A nanobody interface with Pseudomonas thioredoxin 1

The target was thioredoxin 1 from Pseudomonas, a member of a family of small redox proteins. The binder was a nanobody of 120 residues, numbered here sequentially rather than by an antibody convention.

Target sequence: MGVANTVIHDLNEYQRILKEHPLVIVLFTSPSCSACLGADKKFNAVAEKYAGRVKSLLLDPSQTPRIDEVDGTPTLLVYEKGDRVEILHGIGAPDEQQNLLECVFSDYAP

Starting binder sequence: QVQLVESGGGLVQPGGSLRLSCAASGFPINKKRMSWVRQAPGEGFEWVSSILMPWLIEDGDSAKGRFTTSRDDAKNTLYLQMSNLQPEDTGVYYCATSRRYKDGWYFLSWGQGTQVTVSS

Modelled complex:
């Protein structure tokens, strides 16, 4: 599976995932976020192309412990070898999101 | 084959302006994070700016307030509008495909560069 729709209940579990995988891409969305409409489907579709190369997480900030600088949704984070290398506050208008996600995954995936 | 060709450099007096262009071929420019990089005589490479989306532009210290990065996806061309140029801006300016790492940038495919000289 390329994308895990997992509820992560504590920060230690979040950090363990970052440690266990050389590359992790996380998208935070919520059902109440109008800017997130359709973003989950686009994220899942792109992430499936990189299954096994990128650990991908689709998370709800109301179901996840507080992560620094995640102040709204959608928010995209990239971690390489446990270090946050990118944070995007927003992923663009609906017609731009597919391209942005493809760029991010292709830039980082081995 | 991927090709990047810079143009628009030249000699300009201090306080002047130049617009650099980077024509891309072999790939759609809106599918890559693109950067401007410069090299002053006898110095290493200095990151100038990067663009992923029209609203997602990051500027290095040298670019803030003076340089504007943009692109025209229909022309497959990256631009750097430079204003208030000073002698320390002298160097060869390159466009490159790029990606982030923890404390900086990797630059992957490079153009040949265009010379900018700021001198009275």
């Amino acid at each position: 599976m390329g994308v895990a729709n997992t509820v992560i209940h504590d920060l230690n579990e979040y950090q363990r995932i970052l440690k266990e995988h050389p590359l992790v891409i996380v998208l935070f969305t919520s059902p109440s976020c109008s800017a997130c409409l359709g973003a989950d489907k686009k994220f899942n579709a792109v992430a499936e192309k990189y299954a096994g190369r990128v650990k991908s997480l689709l998370l709800d900030p109301s179901q996840t412990p507080r992560i620094d600088e995640v102040d709204g949704t959608p928010t995209l984070l990239v971690y390489e070898k446990g270090d946050r290398v990118e944070i995007l506050h927003g992923i663009g208008a609906p017609d731009e999101q597919q391209n942005l996600l493809e760029c991010v995954f292709s830039d980082y995936a081995p | 084959q991927v090709q990047l060709v810079e143009s628009g450099g030249g000699l300009v007096q201090p306080g002047g302006s130049l617009r650099l262009s980077c024509a891309a071929s072999g790939f759609p420019i809106n599918k890559k994070r693109m950067s401007w990089v410069r090299q002053a005589p006898g110095e290493g490479f200095e990151w100038v700016s990067s663009i992923l989306m029209p609203w997602l532009i990051e500027d290095g210290d040298s670019a803030k307030g003076r340089f504007t990065t943009s692109r025209d996806d229909a022309k497959n061309t990256l631009y750097l509008q430079m204003s208030n140029l000073q002698p320390e801006d002298t160097g060869v300016y390159y466009c490159a495909t790029s990606r982030r790492y923890k404390d900086g940038w990797y630059f992957l495919s490079w153009g040949q560069g265009t010379q900018v000289t700021v001198s009275s």

The site on the target comprised a helical stretch from E96 to Y108, strands bearing E80, D83, V85, E86 and L88, and a loop from G90 to G92. It combined many acidic side chains with a nonpolar patch around I91, L100 and C103. All structures and binding effects described here were computed, and none was measured.

In the starting binder, CDR1 residues N30 and K31 hydrogen-bonded to target N99, while K31 and R33 formed salt bridges with target E102 and E86, respectively. CDR2 residues L52, M53, W55 and L56 covered the nonpolar patch and target L88. In CDR3, R99, R100 and K102 met target E80, E86 and D83, respectively. Each variant was compared with its parent, the best design up to that point, and every replacement refers to the binder.

(1) The binder was changed by L108K in CDR3, and predicted binding was enhanced. The leucine had made no persistent contact, whereas the lysine hydrogen-bonded to the backbone of target D107. Binder R100 also gained a backbone hydrogen bond to target Y108. A long, cationic side chain plausibly suited this acidic end of the helix, and the variant became the parent.

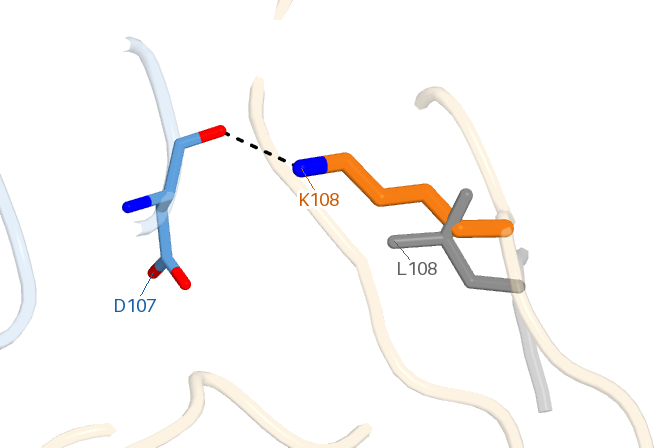
L108K beside target D107, with the old side chain in gray, the new one in orange and the target in blue. Dashes in these pictures mark polar contacts in a single prediction; the description keeps to bonds found in a majority of the models.

(2) Our model estimated that M53Q, in CDR2, left binding essentially unchanged. Methionine had packed against target E96 and L100, while glutamine only grazed N99, L100 and C103, and binder W55 lost its contact with L100. The position apparently tolerated a polar side chain of similar length despite the looser packing. The parent was retained.

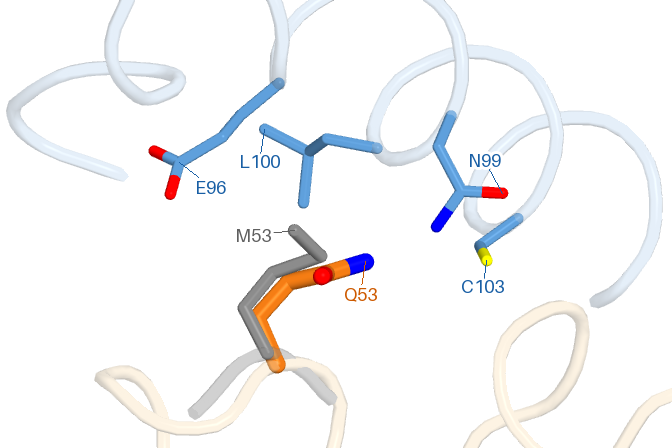
M53Q with target E96, N99, L100 and C103.

(3) The predicted outcome of S98T with R100D, both in CDR3, was a large loss of binding. S98 had only brushed target D107, but R100 had rested on V85 and E86 and made a backbone hydrogen bond to Y108. The variant could not be placed on the target with confidence. Repulsion between the new aspartate and target E86 was a reasonable explanation, although neither replacement was tested alone.

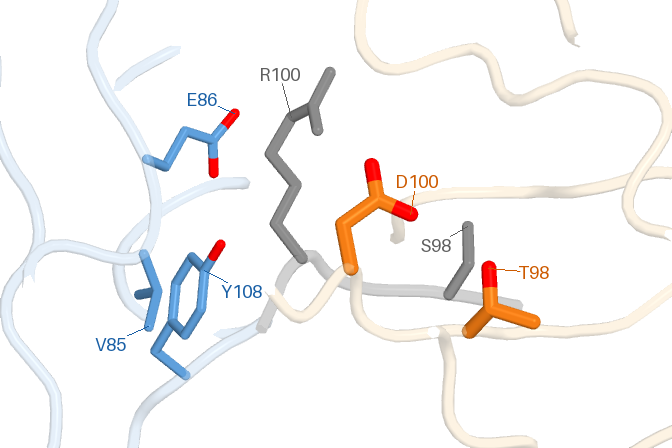
R100D and S98T with target V85, E86 and Y108.

(4) For M53Q combined with K102I in CDR3, the prediction was that binding deteriorated. Q53 now hydrogen-bonded to target N99 and packed against L100, and I102 lay against target D83 as the lysine had. Since M53Q alone had been neutral, K102I was the likelier cause. Isoleucine preserved the contact but offered no positive charge to the aspartate.

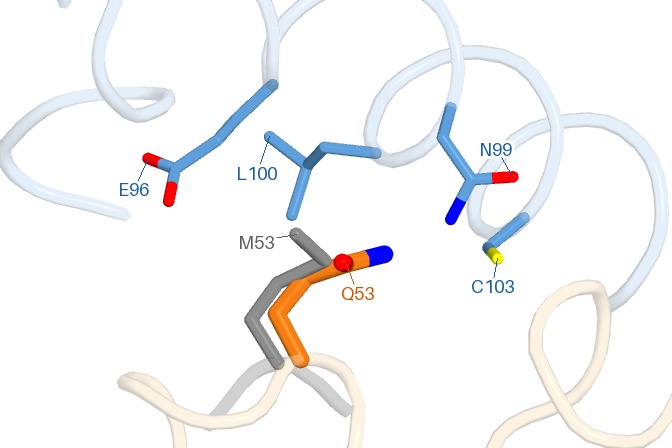
M53Q with target E96, N99, L100 and C103.

(5) When M53E and W55F were introduced together in CDR2, modelled binding worsened. E53 gave up packing on target E96, kept L100 and hydrogen-bonded to N99. F55 covered target I91, G92, E96 and L100 as tryptophan had, but lacked the indole NH for the parent's hydrogen bond to E96. Elsewhere, binder R33 gained a salt bridge with target D107, and binder R100 lost its bond to Y108. The missing donor and the added negative charge could each have contributed.

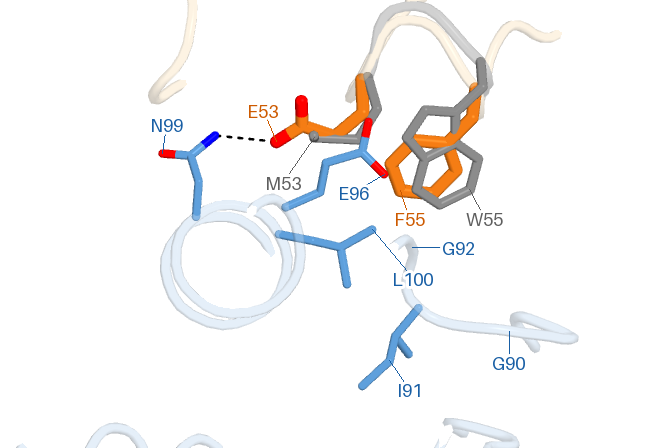
W55F and M53E with target G90, I91, G92, E96, N99 and L100.

(6) Against the target, the R33Y variant was predicted to perform far worse than the parent. This CDR1 arginine had formed a salt bridge with target E86, and with tyrosine no reliable binding geometry emerged. The result suggested that a large, neutral aromatic group could not substitute for that charge pair.

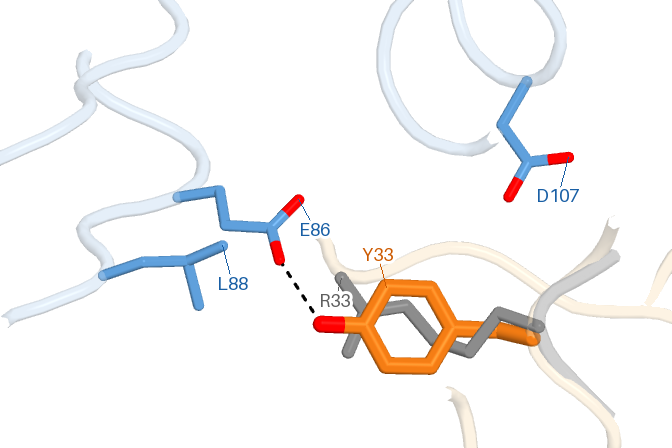
R33Y with target E86, L88 and D107.

(7) The binder was altered by W55R with K102L, and a severe impairment of predicted binding followed. R55 made only glancing contact with target G92 and A93, forfeiting the tryptophan's broad packing and its hydrogen bond. L102 still lay against target D83, and binder L52 gained contact with L100. The lost aromatic surface was a plausible cause, but removal of the lysine may have added to it.

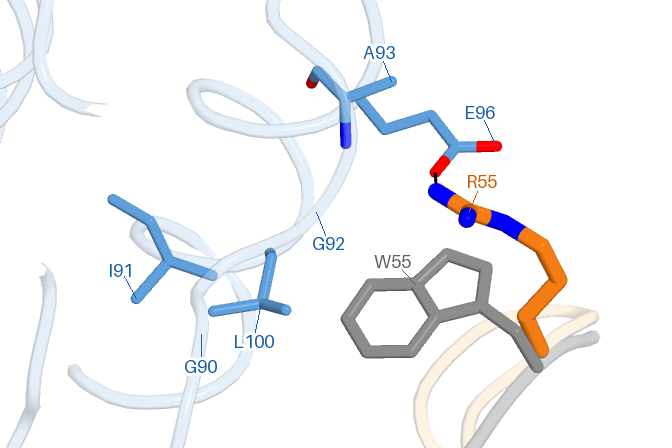
W55R with target G90, I91, G92, A93, E96 and L100.

(8) By our model's estimate, K31T in CDR1 did not appreciably change binding. Lysine had hydrogen-bonded to target N99 and formed a salt bridge with E102, whereas threonine merely skimmed N99, C103 and S106. Those two polar interactions therefore appeared dispensable, perhaps because water competed for them. The parent stayed in place.

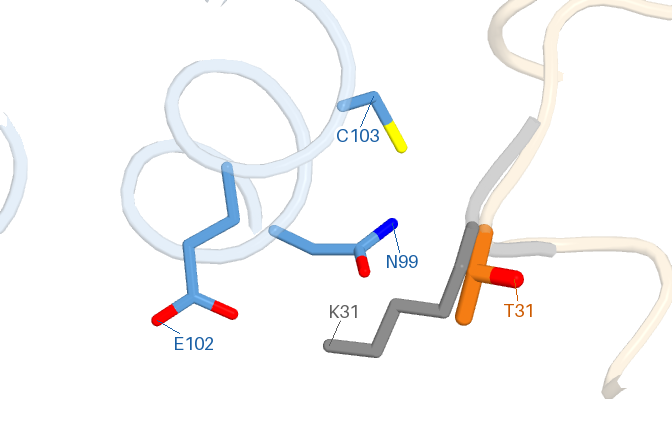
K31T with target N99, E102 and C103.

(9) The computed outcome of R100S with K102N was a steep loss of binding. The original residues had contacted target D83, V85, E86 and Y108, and the variant yielded no trustworthy arrangement of the complex. Removing two long, basic side chains probably left CDR3 poorly matched to the acidic strand, though their separate shares could not be determined.

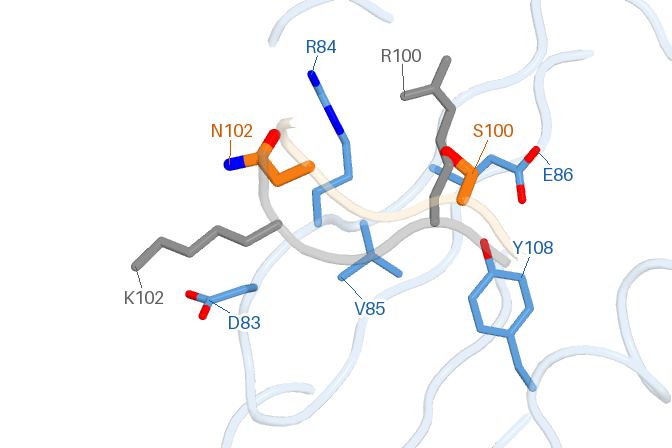
R100S and K102N with target D83, R84, V85, E86 and Y108.

(10) For L52F in CDR2, the finding was that predicted binding declined. Leucine had packed against target C103, and phenylalanine reached V104 as well. Binder K31 and M53 gained packing on target C103 and N99, respectively, but M53 lost E96 and binder R99 lost D107. The larger ring seemed to disturb its neighbors, so its additional contact brought no advantage.

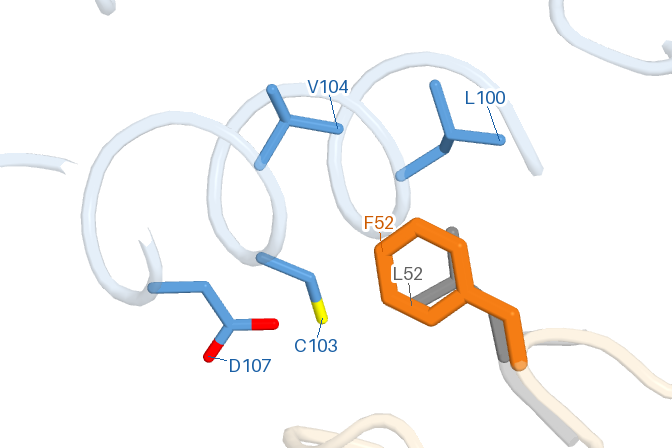
L52F with target L100, C103, V104 and D107.

(11) With R33Q, modelled binding worsened sharply. The salt bridge to target E86 was no longer possible, and the binder again could not be positioned reliably. Both a neutral amide and an aromatic ring had now fared poorly here, which implied a need for the charge of arginine, possibly together with its reach.

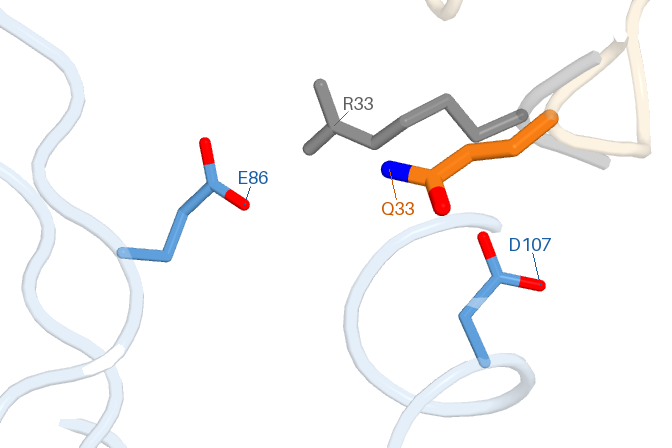
R33Q with target E86 and D107.

(12) The variant carrying W55F and K102I performed far worse than the parent in the predictions. F55 kept the packing on target I91, G92, E96 and L100 without the hydrogen bond to E96, and I102 remained against D83. Binder M53 lost its contact with target E96. Each replacement had appeared in an earlier unfavorable pair, and the loss of both polar groups may have compounded the cost.

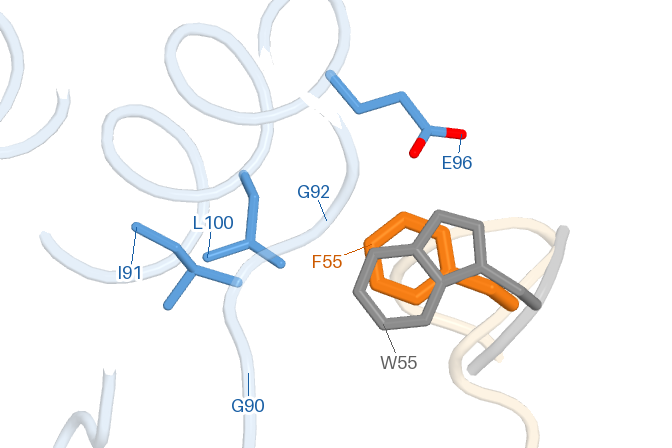
W55F with target G90, I91, G92, E96 and L100.

(13) The binder was changed by W55L alone, and predicted binding was greatly impaired. Leucine held none of the tryptophan's contacts with the target loop and helix, and new packing of binder L52 on target L100 did not compensate. This variant isolated the importance of W55 and suggested that a hydrophobic side chain also had to be large enough to span the patch.

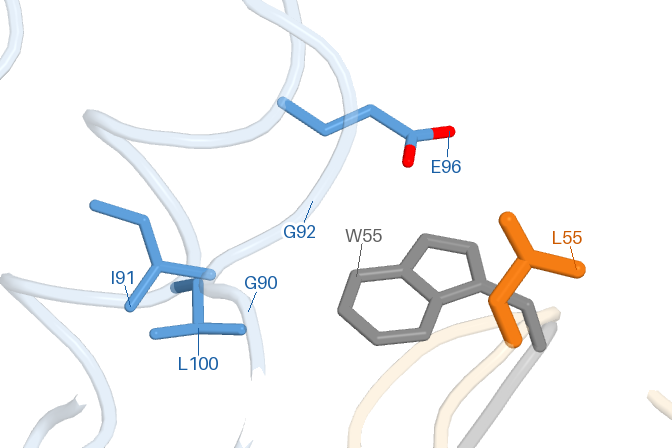
W55L with target G90, I91, G92, E96 and L100.

(14) Our model estimated that K31Y with S98N greatly diminished binding. Y31 exchanged the lysine's polar bonds for slight contact with target N99, C103, S106 and D107, while N98, like serine, scarcely reached D107. Because K31T had shed the same bonds without penalty, added bulk at either position was a more plausible cause, although the contacts did not establish it.

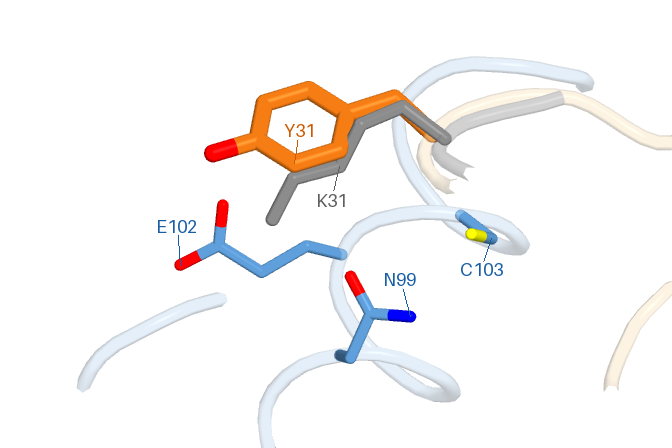
K31Y with target N99, E102 and C103.

(15) The expected outcome of K31L with M53I was a large loss of binding. L31 only brushed target N99, E102, C103 and S106, and I53 kept L100 but lost E96. Comparable contact losses had been tolerated with K31T and M53Q separately, so they did not readily explain the result. The combination, or the shapes of these branched nonpolar residues, may have been responsible.

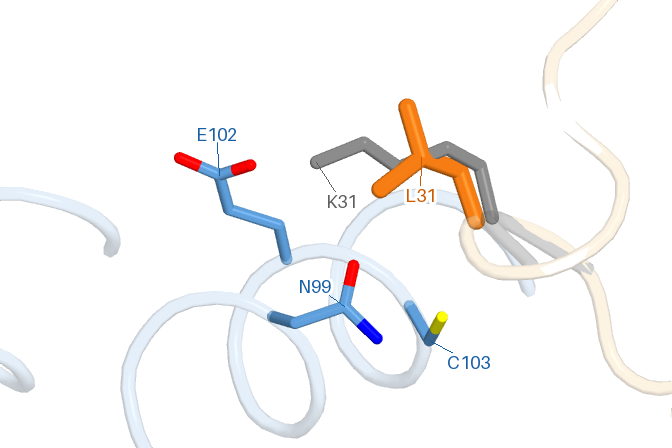
K31L with target N99, E102 and C103.

(16) For Y101S in CDR3, the prediction was that binding improved. Both tyrosine and serine made only marginal contact with target E80 and V85. However, binder K31 gained packing on target N99, and binder R100 on Y108. Removing a bulky, little-used ring may have let the binder settle more closely. This variant became the parent, retaining L108K.

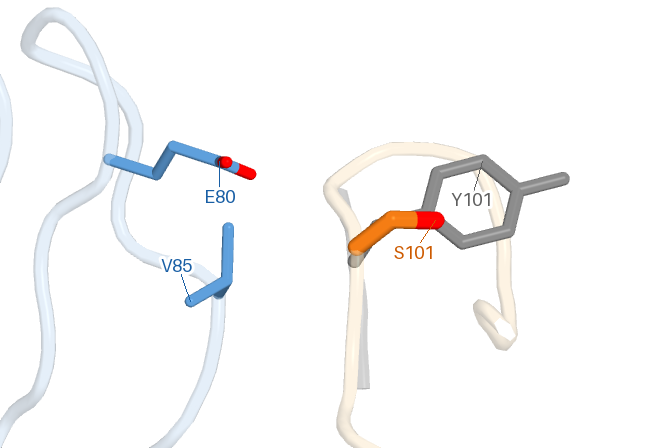
Y101S with target E80 and V85.

(17) When S98G and S101V were made together, modelled binding improved. G98 remained barely in contact with target D107, as did V101 with E80 and V85. Binder R100 lost its packing on target Y108, and binder K108 lost its hydrogen bond to D107. The contacts thus did not explain the gain, which may have reflected CDR3 conformation and could not be assigned to either replacement. Both were kept.

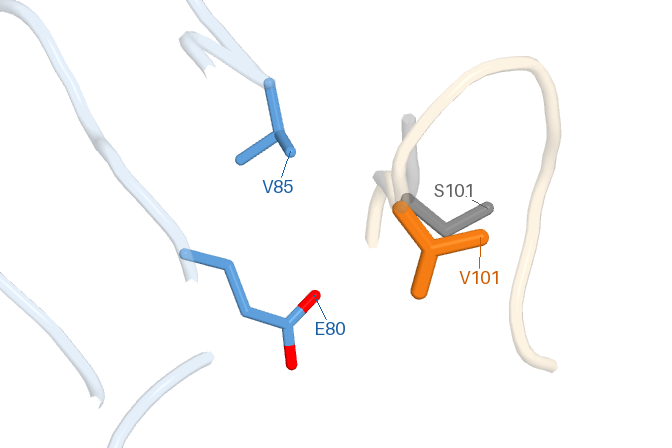
S101V with target E80 and V85.

Variant 17 was the best design overall. It differed from the start by S98G, Y101V and L108K, and was predicted to bind far better, with a confidently modelled interface.

Final binder sequence: QVQLVESGGGLVQPGGSLRLSCAASGFPINKKRMSWVRQAPGEGFEWVSSILMPWLIEDGDSAKGRFTTSRDDAKNTLYLQMSNLQPEDTGVYYCATGRRVKDGWYFKSWGQGTQVTVSS

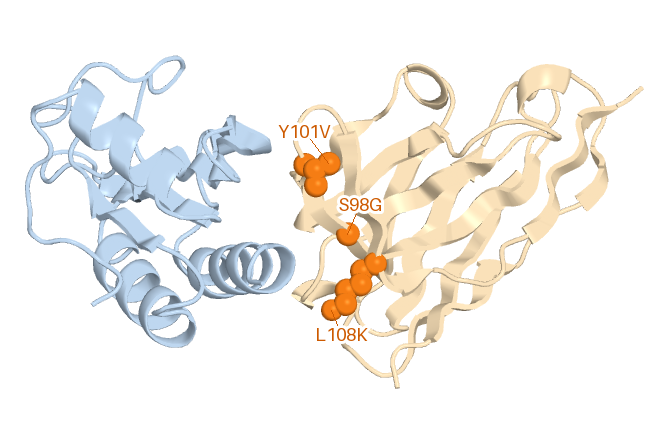
The whole final complex, with the target in pale blue, the binder in pale orange and the side chains that differ from the start as orange spheres.

Taken together, the predictions favored a binder that met the target's acidic residues with positive charge and covered its nonpolar patch with a broad aromatic ring. Single replacements identified R33, paired with target E86, and W55, lying across target I91, G92 and L100, as the clearest anchors. Binder R100 and K102 also appeared worth keeping long and basic against the strand from D83 to E86, although they were only changed in pairs. Binder N30, L56 and R99 held their contacts in the final design but were never varied.

Around these anchors, the predictions preferred leucine to phenylalanine at binder position 52, lysine to leucine at 108, and compact residues at 98 and 101. Threonine at 31 and glutamine at 53 were each tolerated without benefit. They argued against neutralizing R33, shrinking W55, stripping positive charge from CDR3, or adding bulk beside target C103 merely to gain contact.